Designing a minibinder against a DUF2620 domain-containing protein

The binder covers a largely nonpolar surface of its target, a DUF2620 domain-containing protein from the Terrabacteria group. Helices present methionine, alanine, isoleucine and leucine side chains, with glycines and a few polar residues nearby.

Target sequence: MIRIVVGGQLAKDEIVAAVQKCGGDQVQVTKKGDMQAAMDIKSGAADFYLGSCQTGGGGSLAMAIALCGYNDCLTVASSGHVMSDAEIADAVRSGKRCFGFVVESVDSVVPVLVRAMLEKNGTEG

Starting minibinder, 66 residues: SNMTKEEILAVLVKAFKFMVRESDDKEEVIRYILEIARLNGFSPAELRELRVKFSLLFDYLKAQQQ

Predicted structure:
């Protein structure tokens, strides 16, 4: 089972629904404020952080970066640019734990992220 | 969370520095940081003091980017 925490200020219920749809009983998803969500990643209480924002300008990841480090975090979709499915999956495989994206990209990026997380969990566990 | 106010403030300063590198919108960045502080137990008087400090820090960091 992988533990996903949802931060950010926007579309949190939509992100939760997308995670549940993809992960079913293989995931546990919880909504939290940005600081507590980042603390859960830092402490190991959660495995992955997801957060969305209006434009991709970094607000959804600021606390995660501050608490977990820049190298653990990646914006996968911003205004005008969405990473490919392969790039997103590679980021998960390489060890990124905190992912930010614009709210309009929830349905396109969350399934790719969750499937990659489940694949990584199955090969490591 | 079991963080002290000092620990919370250190994290907020770090997050603020990252946000300032990516944004010129001083009021938006300060508003976001102060809202996080408010949600984590900082009083109105403490928030007024922090607003002054973050405003000065914003101007200092922007000057360093030039």
């Amino acid at each position: 089972m992988i533990r996903i925490v949802v931060g950010g200020q926007l579309a949190k219920d939509e992100i939760v629904a997308a995670v549940q749809k993809c992960g079913g009983d293989q995931v546990q998803v919880t909504k939290k404020g940005d600081m507590q969500a980042a603390m859960d990643i830092k402490s190991g209480a959660a495995d992955f952080y997801l957060g969305s924002c209006q434009t991709g300008g970094g607000g959804s990841l600021a606390m995660a970066i501050a608490l977990c480090g820049y190298n653990d975090c990646l914006t996968v979709a911003s205004s005008g640019h969405v990473m490919s499915d392969a790039e997103i999956a590679d980021a998960v495989r390489s060890g990124k734990r905190c992912f930010g994206f614009v709210v309009e990209s929830v349905d396109s990026v969350v399934p790719v992220l969750v499937r990659a997380m489940l694949e990584k969990n199955g090969t490591e566990g | 969370s079991n963080m002290t106010k000092e620990e919370i403030l250190a994290v907020l300063v770090k997050a603020f520095k990252f946000m300032v590198r990516e944004s010129d919108d001083k009021e938006e960045v300060i508003r976001y940081i102060l809202e996080i502080a408010r949600l984590n137990g900082f009083s109105p008087a403490e928030l007024r003091e922090l607003r002054v400090k973050f405003s000065l820090l914003f101007d200092y960091l922007k000057a360093q980017q030039q």

At the start, the binder's first helix lays Ile8, Val11 and Leu12 against target Met35, while its Lys14, Ala15, Phe18 and Met19 cover the target helix from Ala62 to Ala66. From the binder's second helix, Ile36 also meets target Met35, and Tyr32 forms a hydrogen bond with target Asp34.

All structures and outcomes here are computed, and none has been confirmed by experiment. Every mutation is in the binder, and each variant is built from and compared with the current lead, the best design so far.

1. What happens when the first helix carries the mutation methionine 19 to phenylalanine? Prediction: Binding is expected to stay about the same, so the starting design remains the current lead. Methionine touches target Ala62, and the ring also reaches Gly58 and Gly59. Meanwhile binder Leu12 loses target Met63, which may cancel any gain.

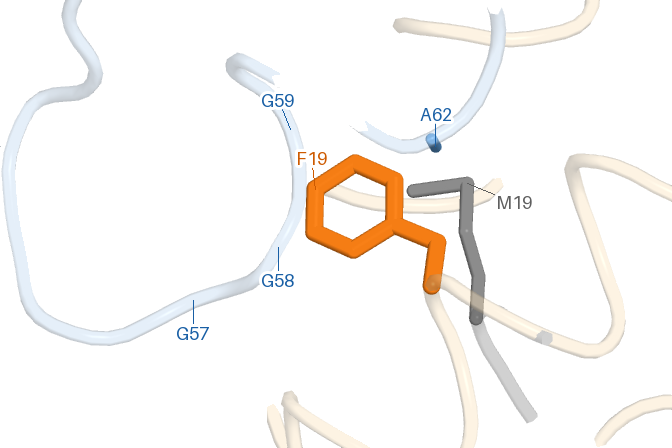
Methionine 19 to phenylalanine, with the old side chain in gray, the new in orange, and target Gly57, Gly58, Gly59 and Ala62 in blue. Only one of the repeated predictions is pictured each time, with dashes for its possible hydrogen bonds; some don't hold up in repeat predictions, and the text doesn't count them.

2. How does isoleucine 36 to valine, in the second helix, affect the complex? Prediction: The mutation is predicted to stabilize it, and this variant becomes the current lead. Although one carbon smaller, valine keeps target Met35 and adds Met63, which binder Tyr32 now touches too. The shorter branch may let the helix settle closer to these methionines.

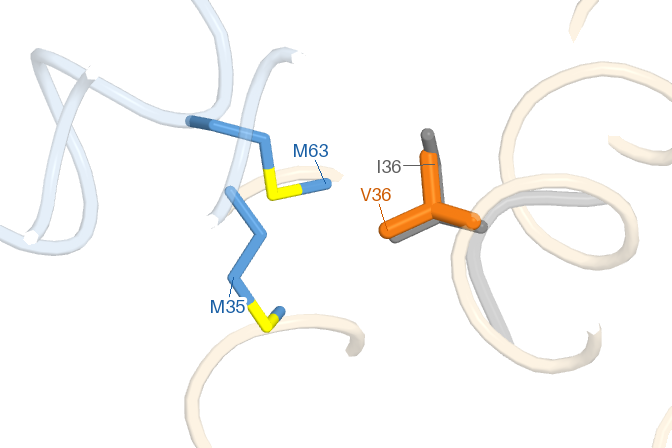
Isoleucine 36 to valine, beside target Met35 and Met63.

3. What does phenylalanine 18 to tyrosine do in the first helix? Prediction: Modelled stability is essentially unchanged, and phenylalanine stays. The original ring lies against target Gly58, Ala62 and Ile65, whereas tyrosine meets Ile65 and Tyr70. Binder Tyr32 also loses target Met63. The added hydroxyl seems to trade one acceptable arrangement for another.

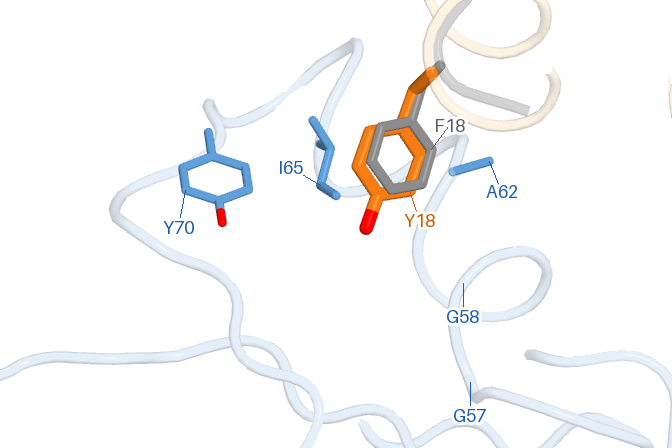
Phenylalanine 18 to tyrosine, with target Gly58, Ala62, Ile65 and Tyr70.

4. What follows from a charge reversal in the first helix, lysine 14 to glutamate? Prediction: This variant is expected to be a much weaker binder and is dropped. Both side chains rest on target Ala66, so the contacts do not explain the loss. Lysine's positive charge or its long, flexible stem may matter here.

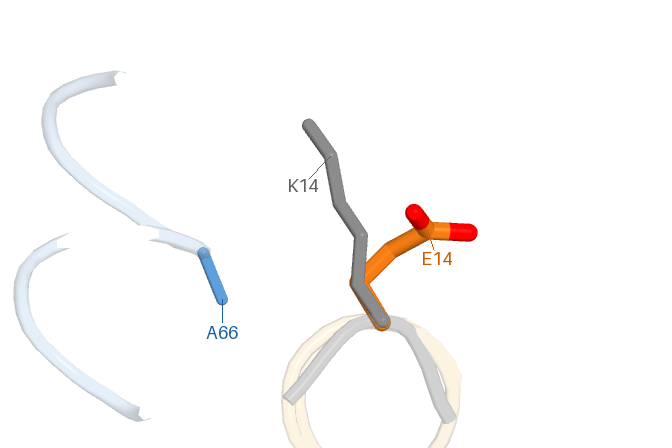
Lysine 14 to glutamate, next to target Ala66.

5. How does the binder fare with phenylalanine 18 to leucine? Prediction: The change is predicted to destabilize the complex greatly, and the current lead stands. Leucine retains target Ala62 and Ile65 but loses Gly58, whose backbone gains a hydrogen bond with binder Glu22. That bond apparently cannot replace the broad, flat face of an aromatic ring.

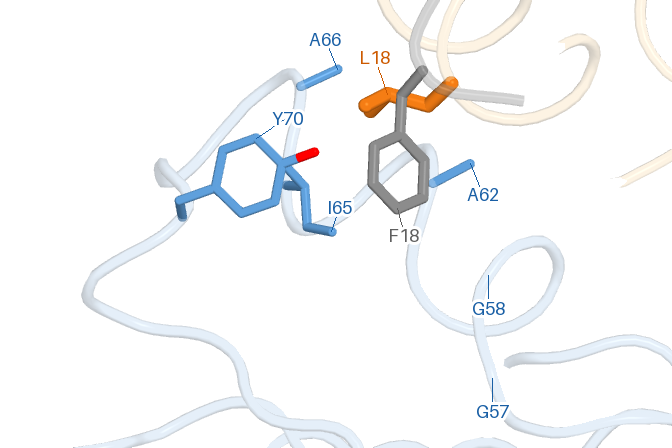
Phenylalanine 18 to leucine, among target Gly58, Ala62, Ile65 and their neighbors.

6. What if isoleucine 8 to leucine, in the first helix, is paired with isoleucine 33 to phenylalanine, in the second? Prediction: A far weaker binder is expected, and neither mutation is kept. Position 8 still meets target Met35, and the new ring presses on target Met63, which isoleucine only grazes. However, binder Val11 and Leu12 lose target Met35, and binder Tyr32 loses target Met63. The packing may be disrupted, but neither mutation can be blamed alone.

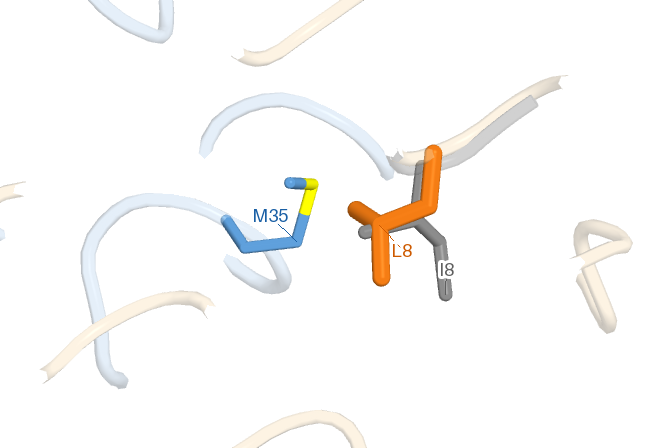
Isoleucine 8 to leucine, beside target Met35.

7. What is the effect of tyrosine 32 to phenylalanine, in the second helix? Prediction: It is predicted to destabilize the complex severely, so tyrosine stays. Tyrosine touches target Gln9, Asp34 and Met63 and hydrogen bonds to Asp34. Phenylalanine loses that bond and exchanges target Met63 for Gly59. It gains a backbone hydrogen bond with target Gln9, which binder Glu35 now touches as well. These gains fall short, suggesting that a hydroxyl donating to the aspartate is an important anchor.

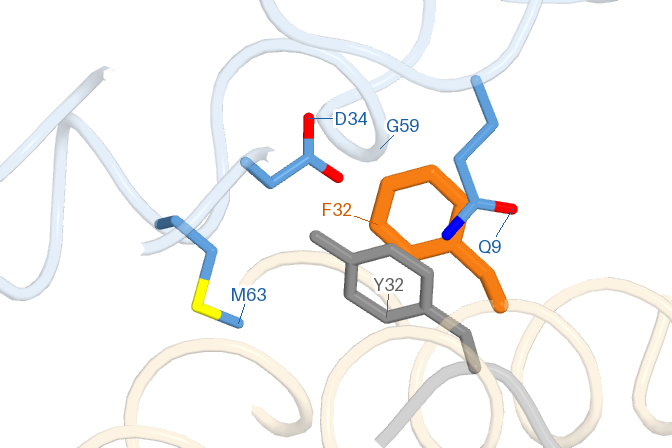
Tyrosine 32 to phenylalanine, with target Gln9, Asp34, Gly59 and Met63.

8. How does leucine 12 to tyrosine, in the first helix, compare with the current lead? Prediction: It is expected to be a much weaker binder and is set aside. Either residue contacts target Met35 and Met63, but with tyrosine, binder Val36 loses the former and binder Tyr32 the latter. A bulky ring with a polar tip probably fits poorly in this nonpolar cluster.

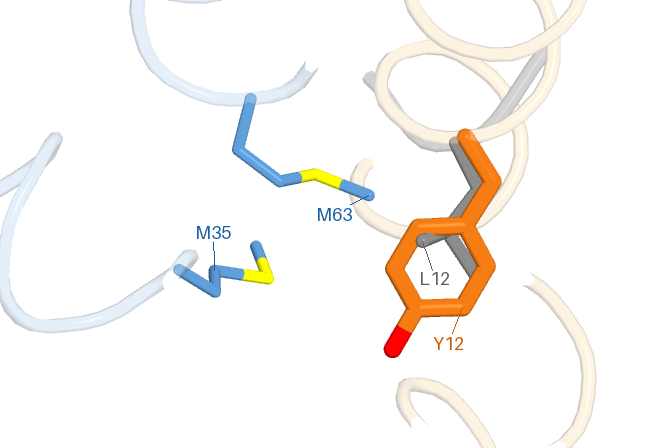
Leucine 12 to tyrosine, near target Met35 and Met63.

9. What happens when lysine 14 to glutamate and tyrosine 32 to phenylalanine are combined? Prediction: Together they are predicted to destabilize the complex greatly, and the pair is discarded. The binder cannot be placed reliably, so the fate of the original contacts, including those with target Ala66 and Asp34, is unknown. The result agrees with each mutation's separate effect.

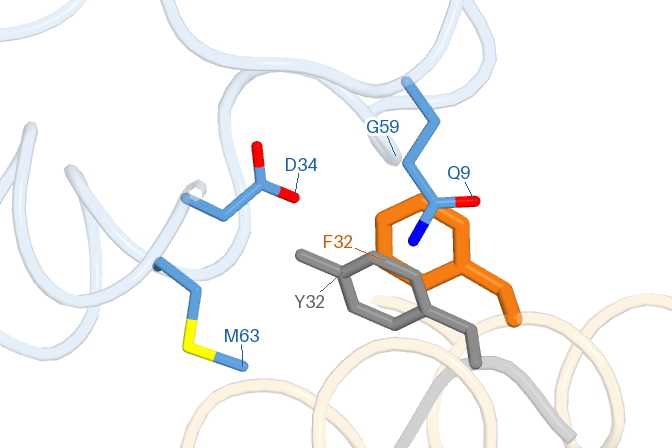
Tyrosine 32 to phenylalanine in the double variant, with target Gln9, Asp34, Gly59 and Met63.

10. What does valine 11 to isoleucine do in the first helix? Prediction: The variant is expected to be a weaker binder, so valine is retained. Both residues touch target Met35 and Leu67, while binder Tyr32 loses target Met63. That loss also accompanies the harmless tyrosine at position 18, so it explains little. The extra carbon may simply fit less comfortably.

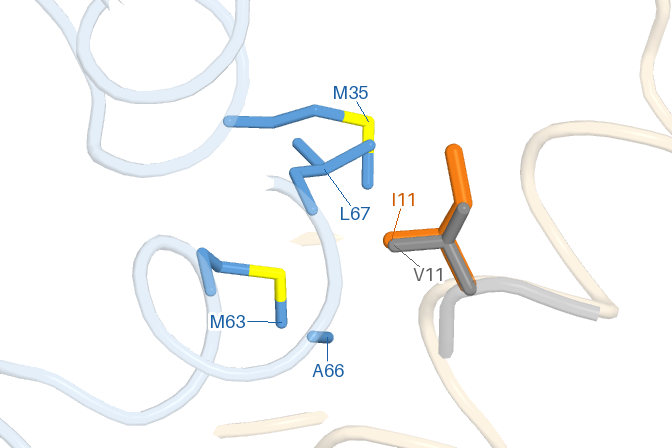
Valine 11 to isoleucine, with target Met35, Met63, Ala66 and Leu67.

11. How does the complex respond to phenylalanine 18 to glutamate? Prediction: Glutamate is predicted to destabilize it and is not adopted. The side chain keeps target Ala62 and Ile65 but loses Gly58, and binder Leu12 parts from target Met63. A carboxylate is a poor match for nonpolar neighbors, yet leucine fares worse still, so the missing ring is the likelier common cause.

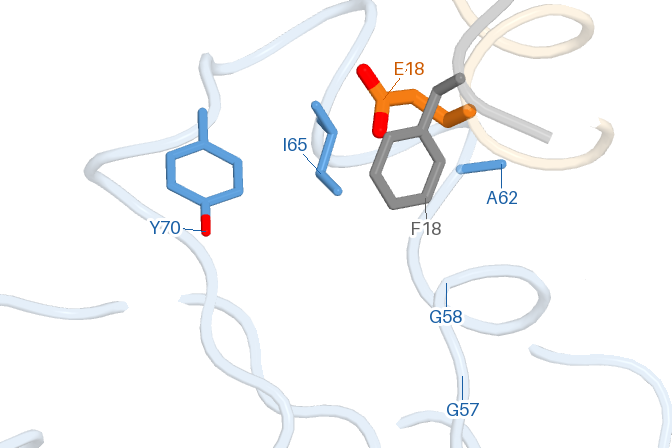
Phenylalanine 18 to glutamate, near target Gly58, Ala62, Ile65 and Tyr70.

12. What comes of lysine 14 to tyrosine? Prediction: A much weaker binder is expected, leaving the current lead in place. Tyrosine still lies against target Ala66, and binder Tyr32 loses target Met63, which hardly accounts for so large an effect. With both glutamate and tyrosine disfavored, the position appears to need something particular to lysine, perhaps its flexible reach and amino group.

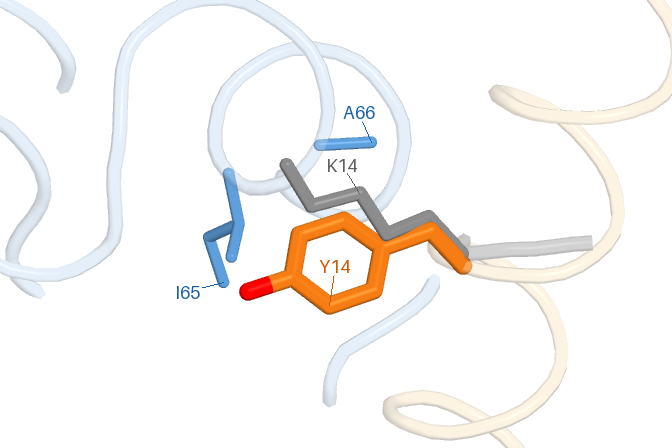
Lysine 14 to tyrosine, beside target Ile65 and Ala66.

13. What if the first helix takes isoleucine 8 to lysine? Prediction: This variant is expected to be a stronger binder and becomes the current lead, retaining Val36. Lysine touches target Met35 as isoleucine does, while binder Val11 loses that methionine and binder Tyr32 loses target Met63. These contacts do not explain the gain. Possibly lysine's hydrocarbon stem supplies the packing while its charged tip stays in water.

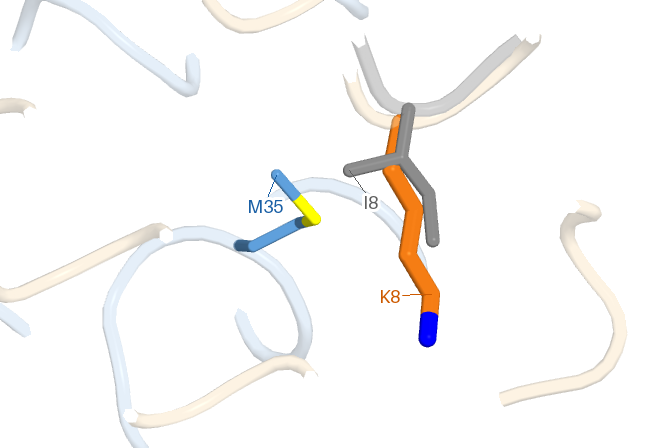
Isoleucine 8 to lysine, next to target Met35.

14. How does glutamate 35 to histidine, in the second helix, play out? Prediction: No clear change in binding is expected, and glutamate remains. Glutamate has no consistent partner on the target, whereas histidine hydrogen bonds to target Gln9, and binder Val11 regains target Met35. A new hydrogen bond may bring little if it merely replaces bonds to water.

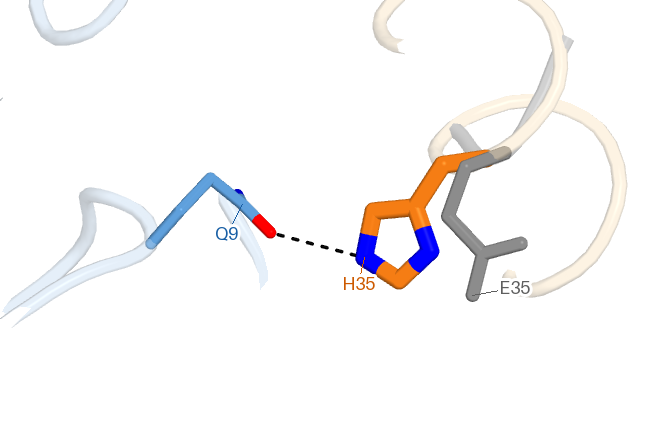
Glutamate 35 to histidine, with target Gln9.

15. What results from leucine 39 to glutamate, in the second helix, together with tyrosine 60 to lysine, in the third? Prediction: The pair is predicted to stabilize the complex, and both join the current lead. Neither original residue holds a lasting contact with the target. Binder Glu39 only brushes target Gly33, and binder Lys60 has no regular partner there. Elsewhere, binder Val11 regains target Met35, and binder Lys14 forms a hydrogen bond to the backbone of target Ala66. The benefit may be indirect and cannot be assigned to either mutation.

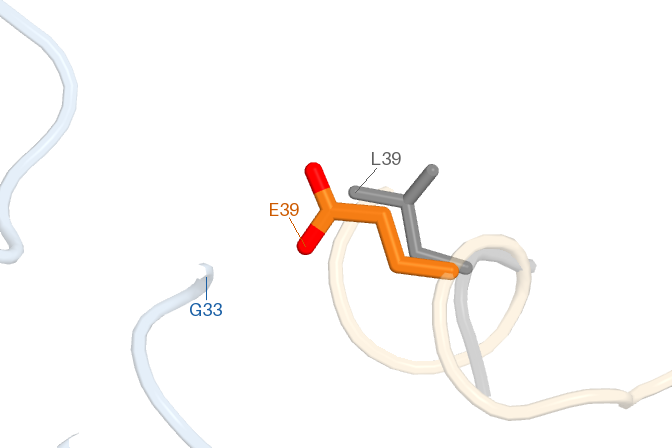
Leucine 39 to glutamate, near target Gly33.

16. What do phenylalanine 18 to tyrosine and glutamate 22 to lysine do together in the first helix? Prediction: Computed stability stays about level, so neither is carried forward. Either ring rests on target Ile65, and neither residue at position 22 engages the target consistently. This fits the earlier tolerance of tyrosine at position 18.

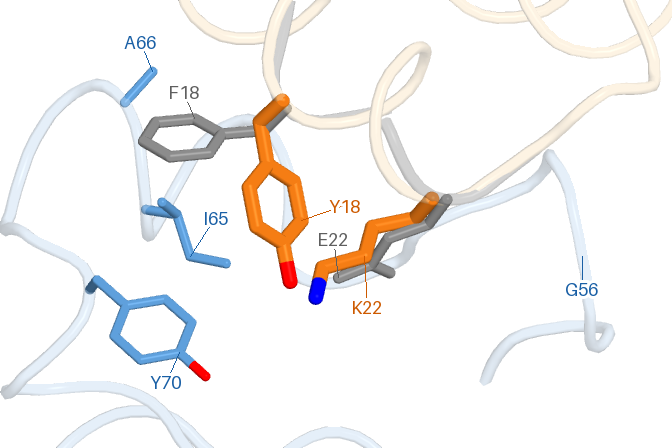
Phenylalanine 18 to tyrosine and glutamate 22 to lysine, with target Gly56, Ile65, Ala66 and Tyr70.

The best design overall is variant 15, which combines isoleucine 8 to lysine, isoleucine 36 to valine, leucine 39 to glutamate and tyrosine 60 to lysine. It is expected to be a much stronger binder than the starting design, and its interface is modelled with confidence.

Final sequence: SNMTKEEKLAVLVKAFKFMVRESDDKEEVIRYILEVARENGFSPAELRELRVKFSLLFDKLKAQQQ

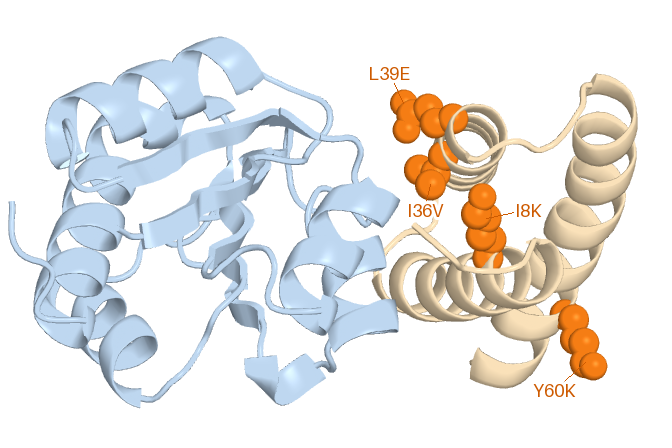
The final complex, with the target in pale blue, the binder in pale orange, and side chains that differ from the start as orange spheres.

For this target, the predictions favor compact nonpolar side chains around its Met35 and Met63: valine at binder positions 11 and 36 and leucine at 12, with larger alternatives faring worse at each. Binder Met3, Ala15, Met19 and Asn40 complete the packing, and lysine is preferred to isoleucine at position 8. Glutamate at 39 and lysine at 60 are favored as a pair, despite little direct contact.

The predictions also favor an aromatic ring at binder position 18 against target Ile65, lysine at 14 reaching the backbone of target Ala66, and tyrosine at 32 hydrogen bonding to target Asp34. They argue against removing that ring or that hydroxyl, replacing binder Lys14 with glutamate or tyrosine, and adding bulk at binder positions 11 and 12.